Biochemist: The target is a bacterial protein containing a DUF4404 domain, and the binder is a nanobody.

Target sequence: MIQNTLNKIEERLKKTETVTEENRSELLNLVSELKGEIEELSKTHTEHAESITGFAAISTREATRQEKNPALLQLSIDGLAASVEGFETSHPTLVGVVNRICSMLANLGI

Starting nanobody: DVQLQESGGGLVQAGGSLRLSCAASGSISSFFSSGWWRQAPGKEREFVARITKDGTTSLADSVKGRFTISIDSAENTLALQMNRLKPEDTAVYYCFAVSRGLYWGQGTQVTVSS

The predicted pose of the binder on its target:
């Protein structure tokens, strides 16, 4: 259900009132790129693709909720960042997209 | 998978100190981050302290100045030094580690008597 989870992330980003239009547009673009990278990764690294997708969903929800829990957001962003460790050489685009998402979500939690 | 084991909990009088340790099955200095959460009876669990592999630390406001988190590479353990303990620090303390997943220990009880 990886693609269904990614679609739910997009739906939340489109509807949330807690982000600027500039940030919404950039995050939606990054999630669109992530969907392509995850589709390819899942062919050979299914469990990693599931972990990346799961942490992306949790971190997006925590970054966009009205009542923030900063410690839980940080934990989820740590998980998202850690989920792509080791892919820097083999999947540099995936790592770049995820790191950019982590940075943007961390800024939303401030 | 990473396995975590806490130790060092116990009963201590207010104003006292304890040092918690967390042993890991993998190299603890290689984890993306690690740290401690705690849960008092009838309360939601709460963040205590976090350390990243580059040594950056974060502590909850309620423990800043009293608690210190560190990694002991020689013993392959995560430590939480708790000084000037208060009764409100009474809780089960859980070690966590973030690697390719999120891993938790089983918890160690800390009881601070007045």
């Amino acid at each position: 259900m990886i693609q269904n989870t990614l679609n739910k992330i997009e739906e939340r980003l489109k509807k949330t009132e807690t982000v600027t239009e500039e940030n919404r547009s950039e995050l939606l673009n990054l999630v669109s790129e992530l969907k392509g990278e995850i589709e390819e990764l899942s062919k050979t690294h299914t469990e990693h693709a599931e972990s990346i997708t799961g942490f992306a969903a949790i971190s997006t929800r925590e970054a966009t909720r009205q009542e923030k829990n900063p410690a839980l957001l940080q934990l989820s962003i740590d998980g998202l960042a850690a989920s792509v460790e080791g892919f820097e050489t083999s999947h540099p685009t995936l790592v770049g997209v995820v790191n950019r998402i982590c940075s943007m979500l961390a800024n939303l939690g401030i | 998978d990473v396995q975590l084991q806490e130790s060092g909990g116990g009963l201590v009088q207010a104003g006292g100190s304890l040092r918690l340790s967390c042993a890991a099955s993998g190299s603890i200095s290689s984890f993306f981050s690690s740290g401690w959460w705690r849960q008092a009876p009838g309360k939601e669990r709460e963040f205590v302290a976090r350390i990243t592999k580059d040594g950056t630390t974060s502590l909850a406001d309620s423990v800043k100045g009293r608690f210190t988190i560190s990694i002991d590479s020689a013993e392959n353990t995560l430590a939480l030094q708790m000084n000037r303990l208060k009764p409100e620090d009474t809780a089960v303390y859980y070690c966590f580690a973030v690697s390719r997943g999120l891993y938790w220990g089983q918890g160690t009880q800390v009881t601070v008597s007045s």

Where is the site?

Structural biologist: On a mostly helical surface. The nanobody's framework residues Trp37 and Phe47 meet target Ala71, its CDR3 covers target Leu75, and all three CDRs reach target Asp78. Numbering is sequential along each chain, not an antibody scheme. Every structure and binding outcome here is a computed prediction, not a measurement.

Biochemist: Each candidate is compared with the template, the best design so far. How do G101E and L102D fare on the starting design?

Structural biologist: They are computed to be very unfavorable. In CDR3, Gly101 grazes target Phe55 and Leu102 rests on target Leu75, whereas the candidate has no reliable pose. Two carboxylates probably suit this nonpolar patch poorly.

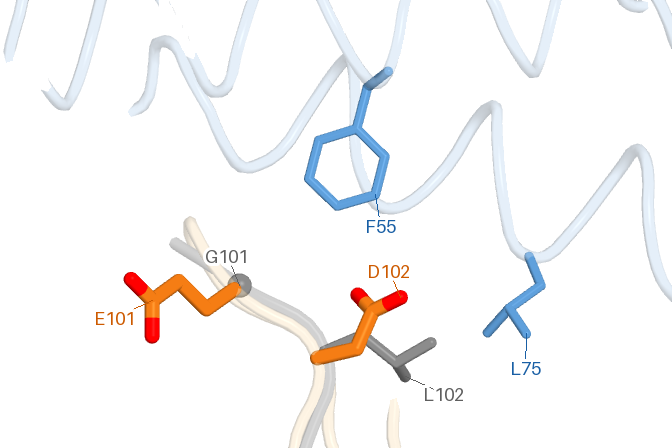
G101E and L102D are overlaid on the template's pose near target Phe55 and Leu75, with old side chains gray, new ones orange and target residues blue. Only one of the repeated predictions is pictured each time, with dashes for its possible hydrogen bonds; the text goes by what most predictions agree on, which may be fewer bonds.

Biochemist: What about F96Y?

Structural biologist: It comes out ahead in the prediction and becomes the template. Either ring at this CDR3 position lies against target Leu75. Tyrosine keeps that packing and adds a hydroxyl, but the contacts don't explain the gain.

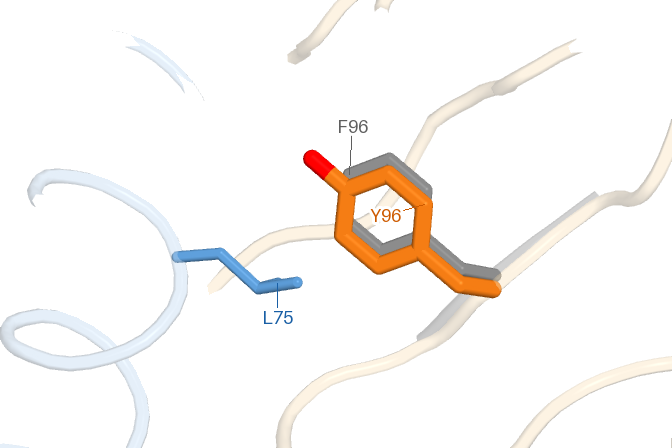
F96Y is shown beside target Leu75.

Biochemist: And F32Y with S33L, in CDR1?

Structural biologist: That candidate is expected to be a much weaker binder. The template's Phe32 sits against target Asp78, Ala81 and Ala82, and its Ser33 hydrogen-bonds to that aspartate. The candidate cannot be placed with confidence. Leucine's side chain cannot make that bond, and either larger residue might crowd the helix.

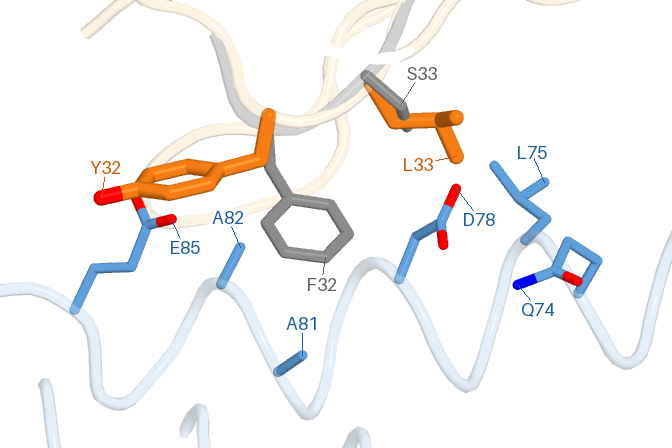
F32Y and S33L are overlaid on the template's pose near target Asp78, Ala81 and Ala82.

Biochemist: What do F32H and S33V do there?

Structural biologist: They fall far behind in the prediction. His32 touches target Asp78 and Ala82 and hydrogen-bonds to target Glu85, but loses target Ala81. Val33 contacts target Asp78 without serine's hydrogen bond. The new bond apparently cannot make up for what is lost.

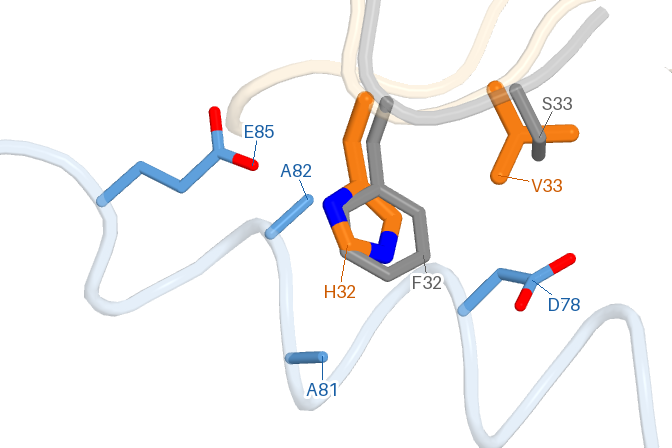
F32H and S33V appear with target Asp78, Ala81, Ala82 and Glu85.

Biochemist: How does Y96E fare?

Structural biologist: It is predicted to be very harmful. The ring that covers target Leu75 is gone, and no dependable pose remains. This single replacement suggests that the position needs nonpolar surface, which a charged glutamate supplies poorly.

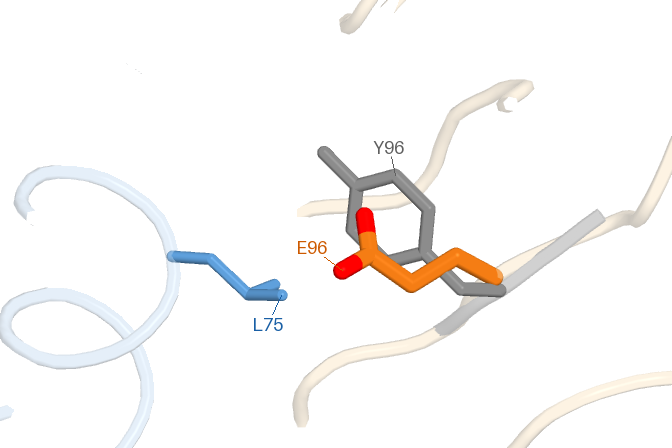
Y96E is overlaid on the template's pose beside target Leu75.

Biochemist: What about R50N with S99R?

Structural biologist: The pair is computed to be highly unfavorable. Arg50 in CDR2 lies along target Gln74 and forms a salt bridge with target Asp78, while Ser99 in CDR3 only brushes target Ala82. The candidate's placement is uncertain. Short, neutral asparagine cannot form that bridge, though this pair alone doesn't separate the two effects.

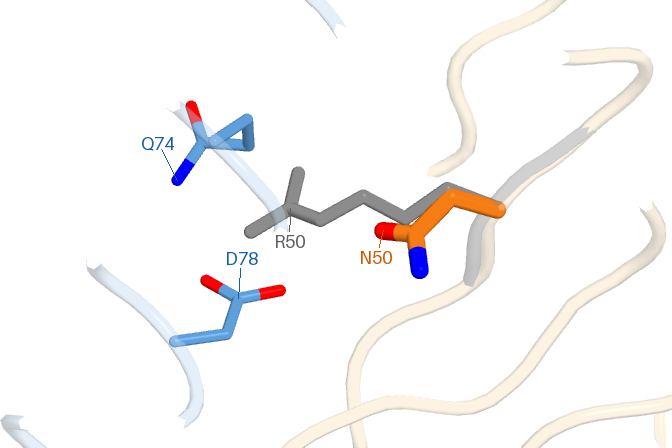
R50N is overlaid on the template's pose near target Gln74 and Asp78.

Biochemist: And F32H with L102W?

Structural biologist: A much weaker binder is expected. The template's Phe32 covers target Asp78, Ala81 and Ala82, and its Leu102 meets target Leu75, but the candidate finds no convincing pose. Histidine may be too polar, tryptophan too bulky, or both.

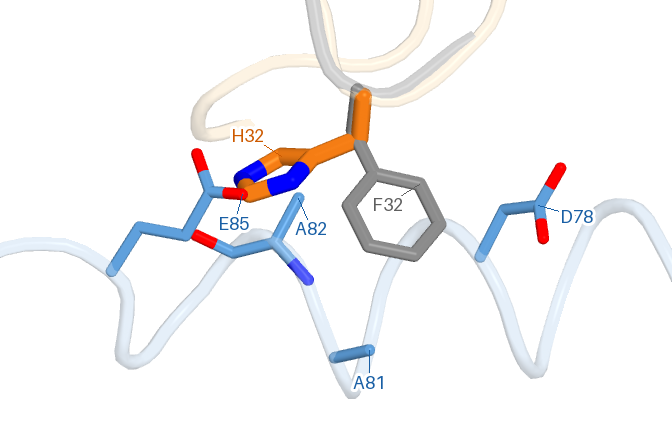
F32H is overlaid on the template's pose near target Asp78, Ala81 and Ala82.

Biochemist: What does S99R do alone?

Structural biologist: It is predicted to be harmless but no better, so the template stays. Serine's glancing contact with target Ala82 gives way to an arginine with no consistent partner. That points to R50N as the likely problem in the earlier pair.

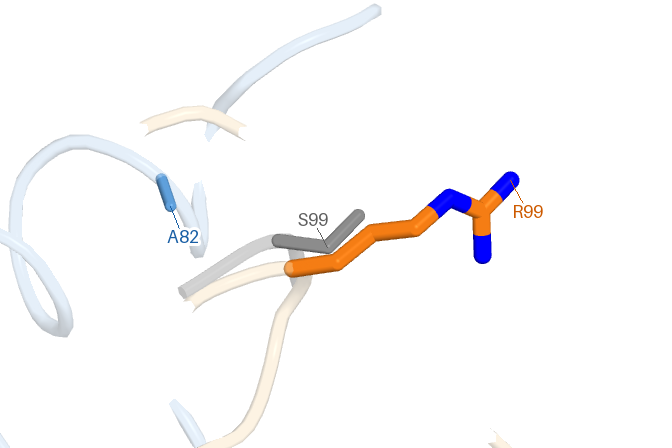
S99R is shown near target Ala82.

Biochemist: How about R50H with G101W?

Structural biologist: They come out far behind in the prediction, with no trustworthy pose. Histidine is shorter than Arg50 and mostly neutral, so it probably cannot keep the bridge to target Asp78. Tryptophan also adds considerable bulk where Gly101 skims target Phe55.

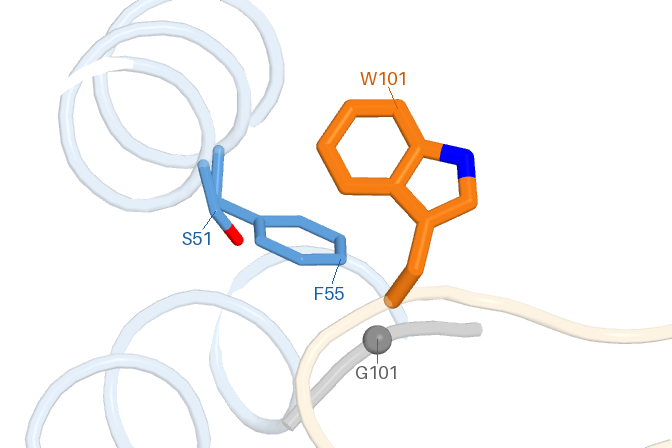
G101W appears with target Ser51 and Phe55.

Biochemist: And F32L with G101F?

Structural biologist: Together they are predicted to be very harmful, and the binding geometry is unresolved. Leucine removes the flat ring lying over target Asp78, Ala81 and Ala82. Phenylalanine could in principle stack on target Phe55, but may cost the loop a shape that glycine allows.

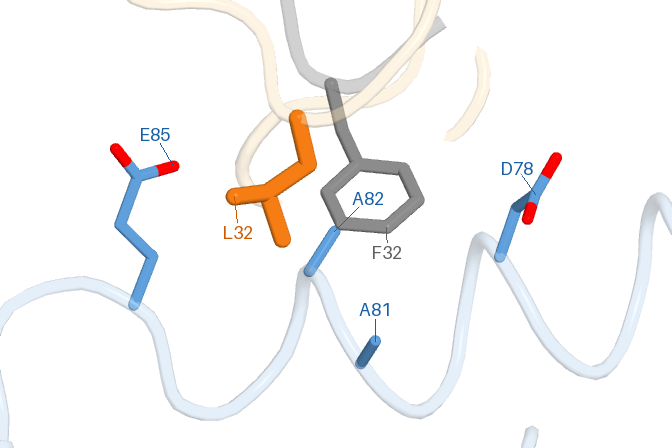
F32L is shown with target Asp78, Ala81 and Ala82.

Biochemist: What happens with S33H and S99A?

Structural biologist: They are computed to be strongly unfavorable, and no reliable pose emerges. Ser99 hardly reaches target Ala82 and tolerates arginine, so suspicion falls on S33H. Histidine may not fit where the small serine bonds to target Asp78.

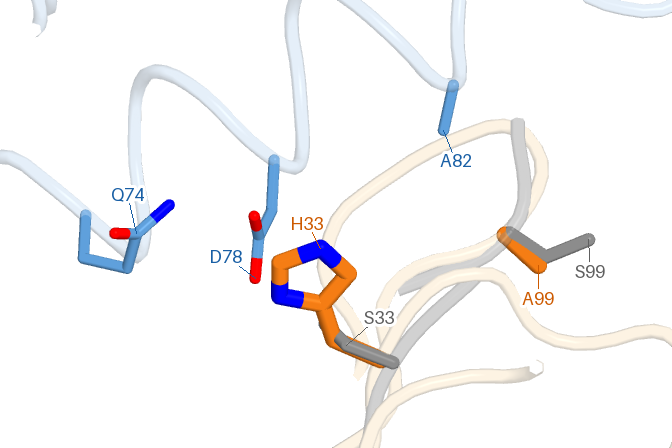
S33H and S99A are overlaid on the template's pose near target Gln74, Asp78 and Ala82.

Biochemist: What about R100H with G101N, in CDR3?

Structural biologist: The pair is predicted to be helpful, and both enter the template. Arg100 hydrogen-bonds to target His48 and the backbone of target Glu85. His100 instead nestles against target His48 and Ser83, and its backbone bonds to target Ser51. Asn101 also hydrogen-bonds to that serine, where glycine only grazes target Phe55. These compact polar residues may fit the site's edge better, but neither can be credited alone.

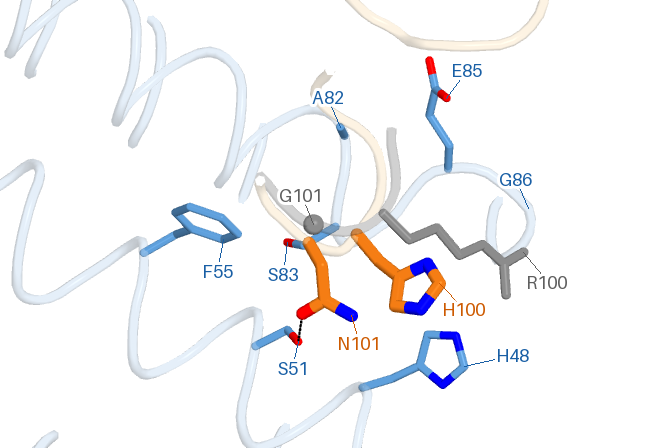
R100H and G101N appear with target His48, Ser51, Phe55, Ser83 and Glu85.

Biochemist: And K53R with S99H?

Structural biologist: This candidate is expected to be a stronger binder and becomes the template. Arg53 in CDR2 keeps lysine's salt bridge to target Glu85. His99 has no stable contact, whereas serine brushes target Gly79, Ala82 and Ser83. Nearby, the binder's His100 leaves target His48 to lie against target Glu85 and bond to the backbone of target Ala82, and both bonds to target Ser51 disappear. The gain could reflect arginine's broader charged group or the rearranged loop.

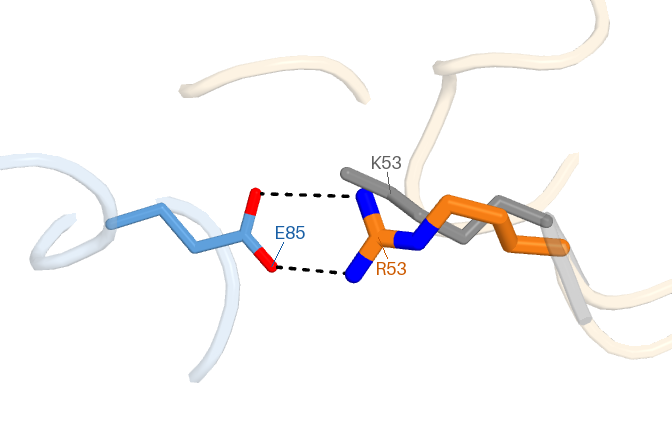
K53R is shown beside target Glu85.

Biochemist: How does R53H fare?

Structural biologist: It comes out behind in the prediction. The salt bridge to target Glu85 is lost, and histidine finds no lasting contact. The position seems to need length and positive charge.

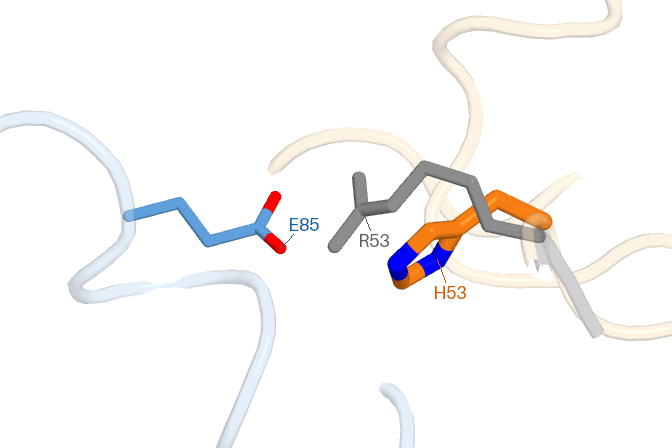
R53H is shown near target Glu85.

Biochemist: What about F32H with R53Y?

Structural biologist: That is computed to be very unfavorable. Tyr53 loses the bridge to target Glu85 without gaining a steady partner. His32 keeps target Asp78 and Ala82 but again gives up target Ala81. Both losses plausibly contribute.

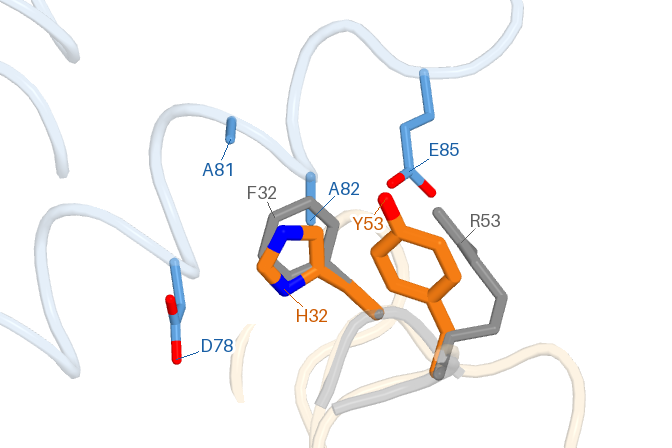
F32H and R53Y appear with target Asp78, Ala81, Ala82 and Glu85.

Biochemist: And R50P with L102V?

Structural biologist: The candidate is expected to be a far weaker binder, and it has no well-defined pose. Proline cannot reproduce arginine's reach along target Gln74 or its bridge to target Asp78, and may distort the backbone. Valine is shorter than Leu102, which now spans target Phe55 and Leu75.

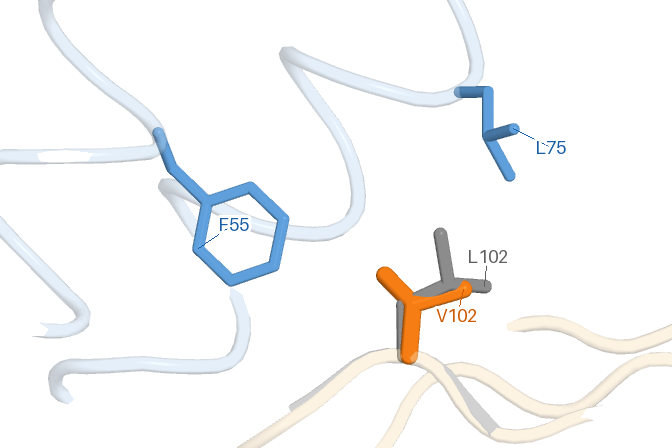
L102V is overlaid on the template's pose near target Phe55 and Leu75.

Biochemist: What do Y96F and L102I do?

Structural biologist: They are predicted to be harmful. Phe96 still meets target Leu75, Ile102 keeps target Phe55 and Leu75, and the binder's Asn101 gains contact with target Phe55, so the contacts don't explain the decline. Undoing the favorable F96Y probably contributes, while isoleucine's own effect is unknown.

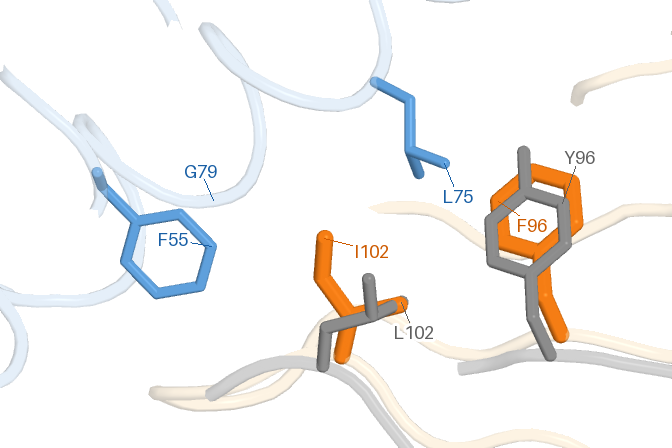
Y96F and L102I are shown with target Phe55, Leu75 and Gly79.

Biochemist: Which design is best overall?

Structural biologist: The one carrying K53R, F96Y, S99H, R100H and G101N. It comes out far ahead of the start in the prediction, with a confidently modelled interface.

Final nanobody: DVQLQESGGGLVQAGGSLRLSCAASGSISSFFSSGWWRQAPGKEREFVARITRDGTTSLADSVKGRFTISIDSAENTLALQMNRLKPEDTAVYYCYAVHHNLYWGQGTQVTVSS

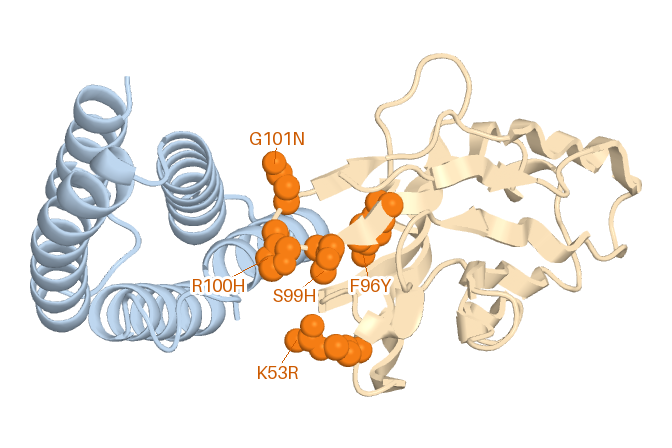
The final complex shows the target in pale blue and the binder in pale orange, with side chains that differ from the start as orange spheres.

Biochemist: So what does this target want from a binder?

Structural biologist: The predictions favor nonpolar and aromatic cover for target Phe55, Ala71, Leu72 and Leu75. The binder supplies it through Tyr96, preferred over phenylalanine, along with Leu102 and framework Trp37, Phe47 and Trp104.

They also favor partners for two acidic residues. Target Asp78 receives a salt bridge from the binder's Arg50, a hydrogen bond from its small Ser33, and packing from its Val98 and Phe32, whose ring extends over target Ala81 and Ala82. Target Glu85 pairs with a long, positive side chain at binder position 53. In CDR3, His100 and Asn101 are favored as a pair, while position 99 makes little contact and allows some variation.

The predictions argue against acidic residues facing the nonpolar patch and against giving up either salt bridge. Replacing the binder's Phe32, Ser33 or Leu102, or putting a large ring at position 101, also looks risky, though that evidence comes only from paired replacements.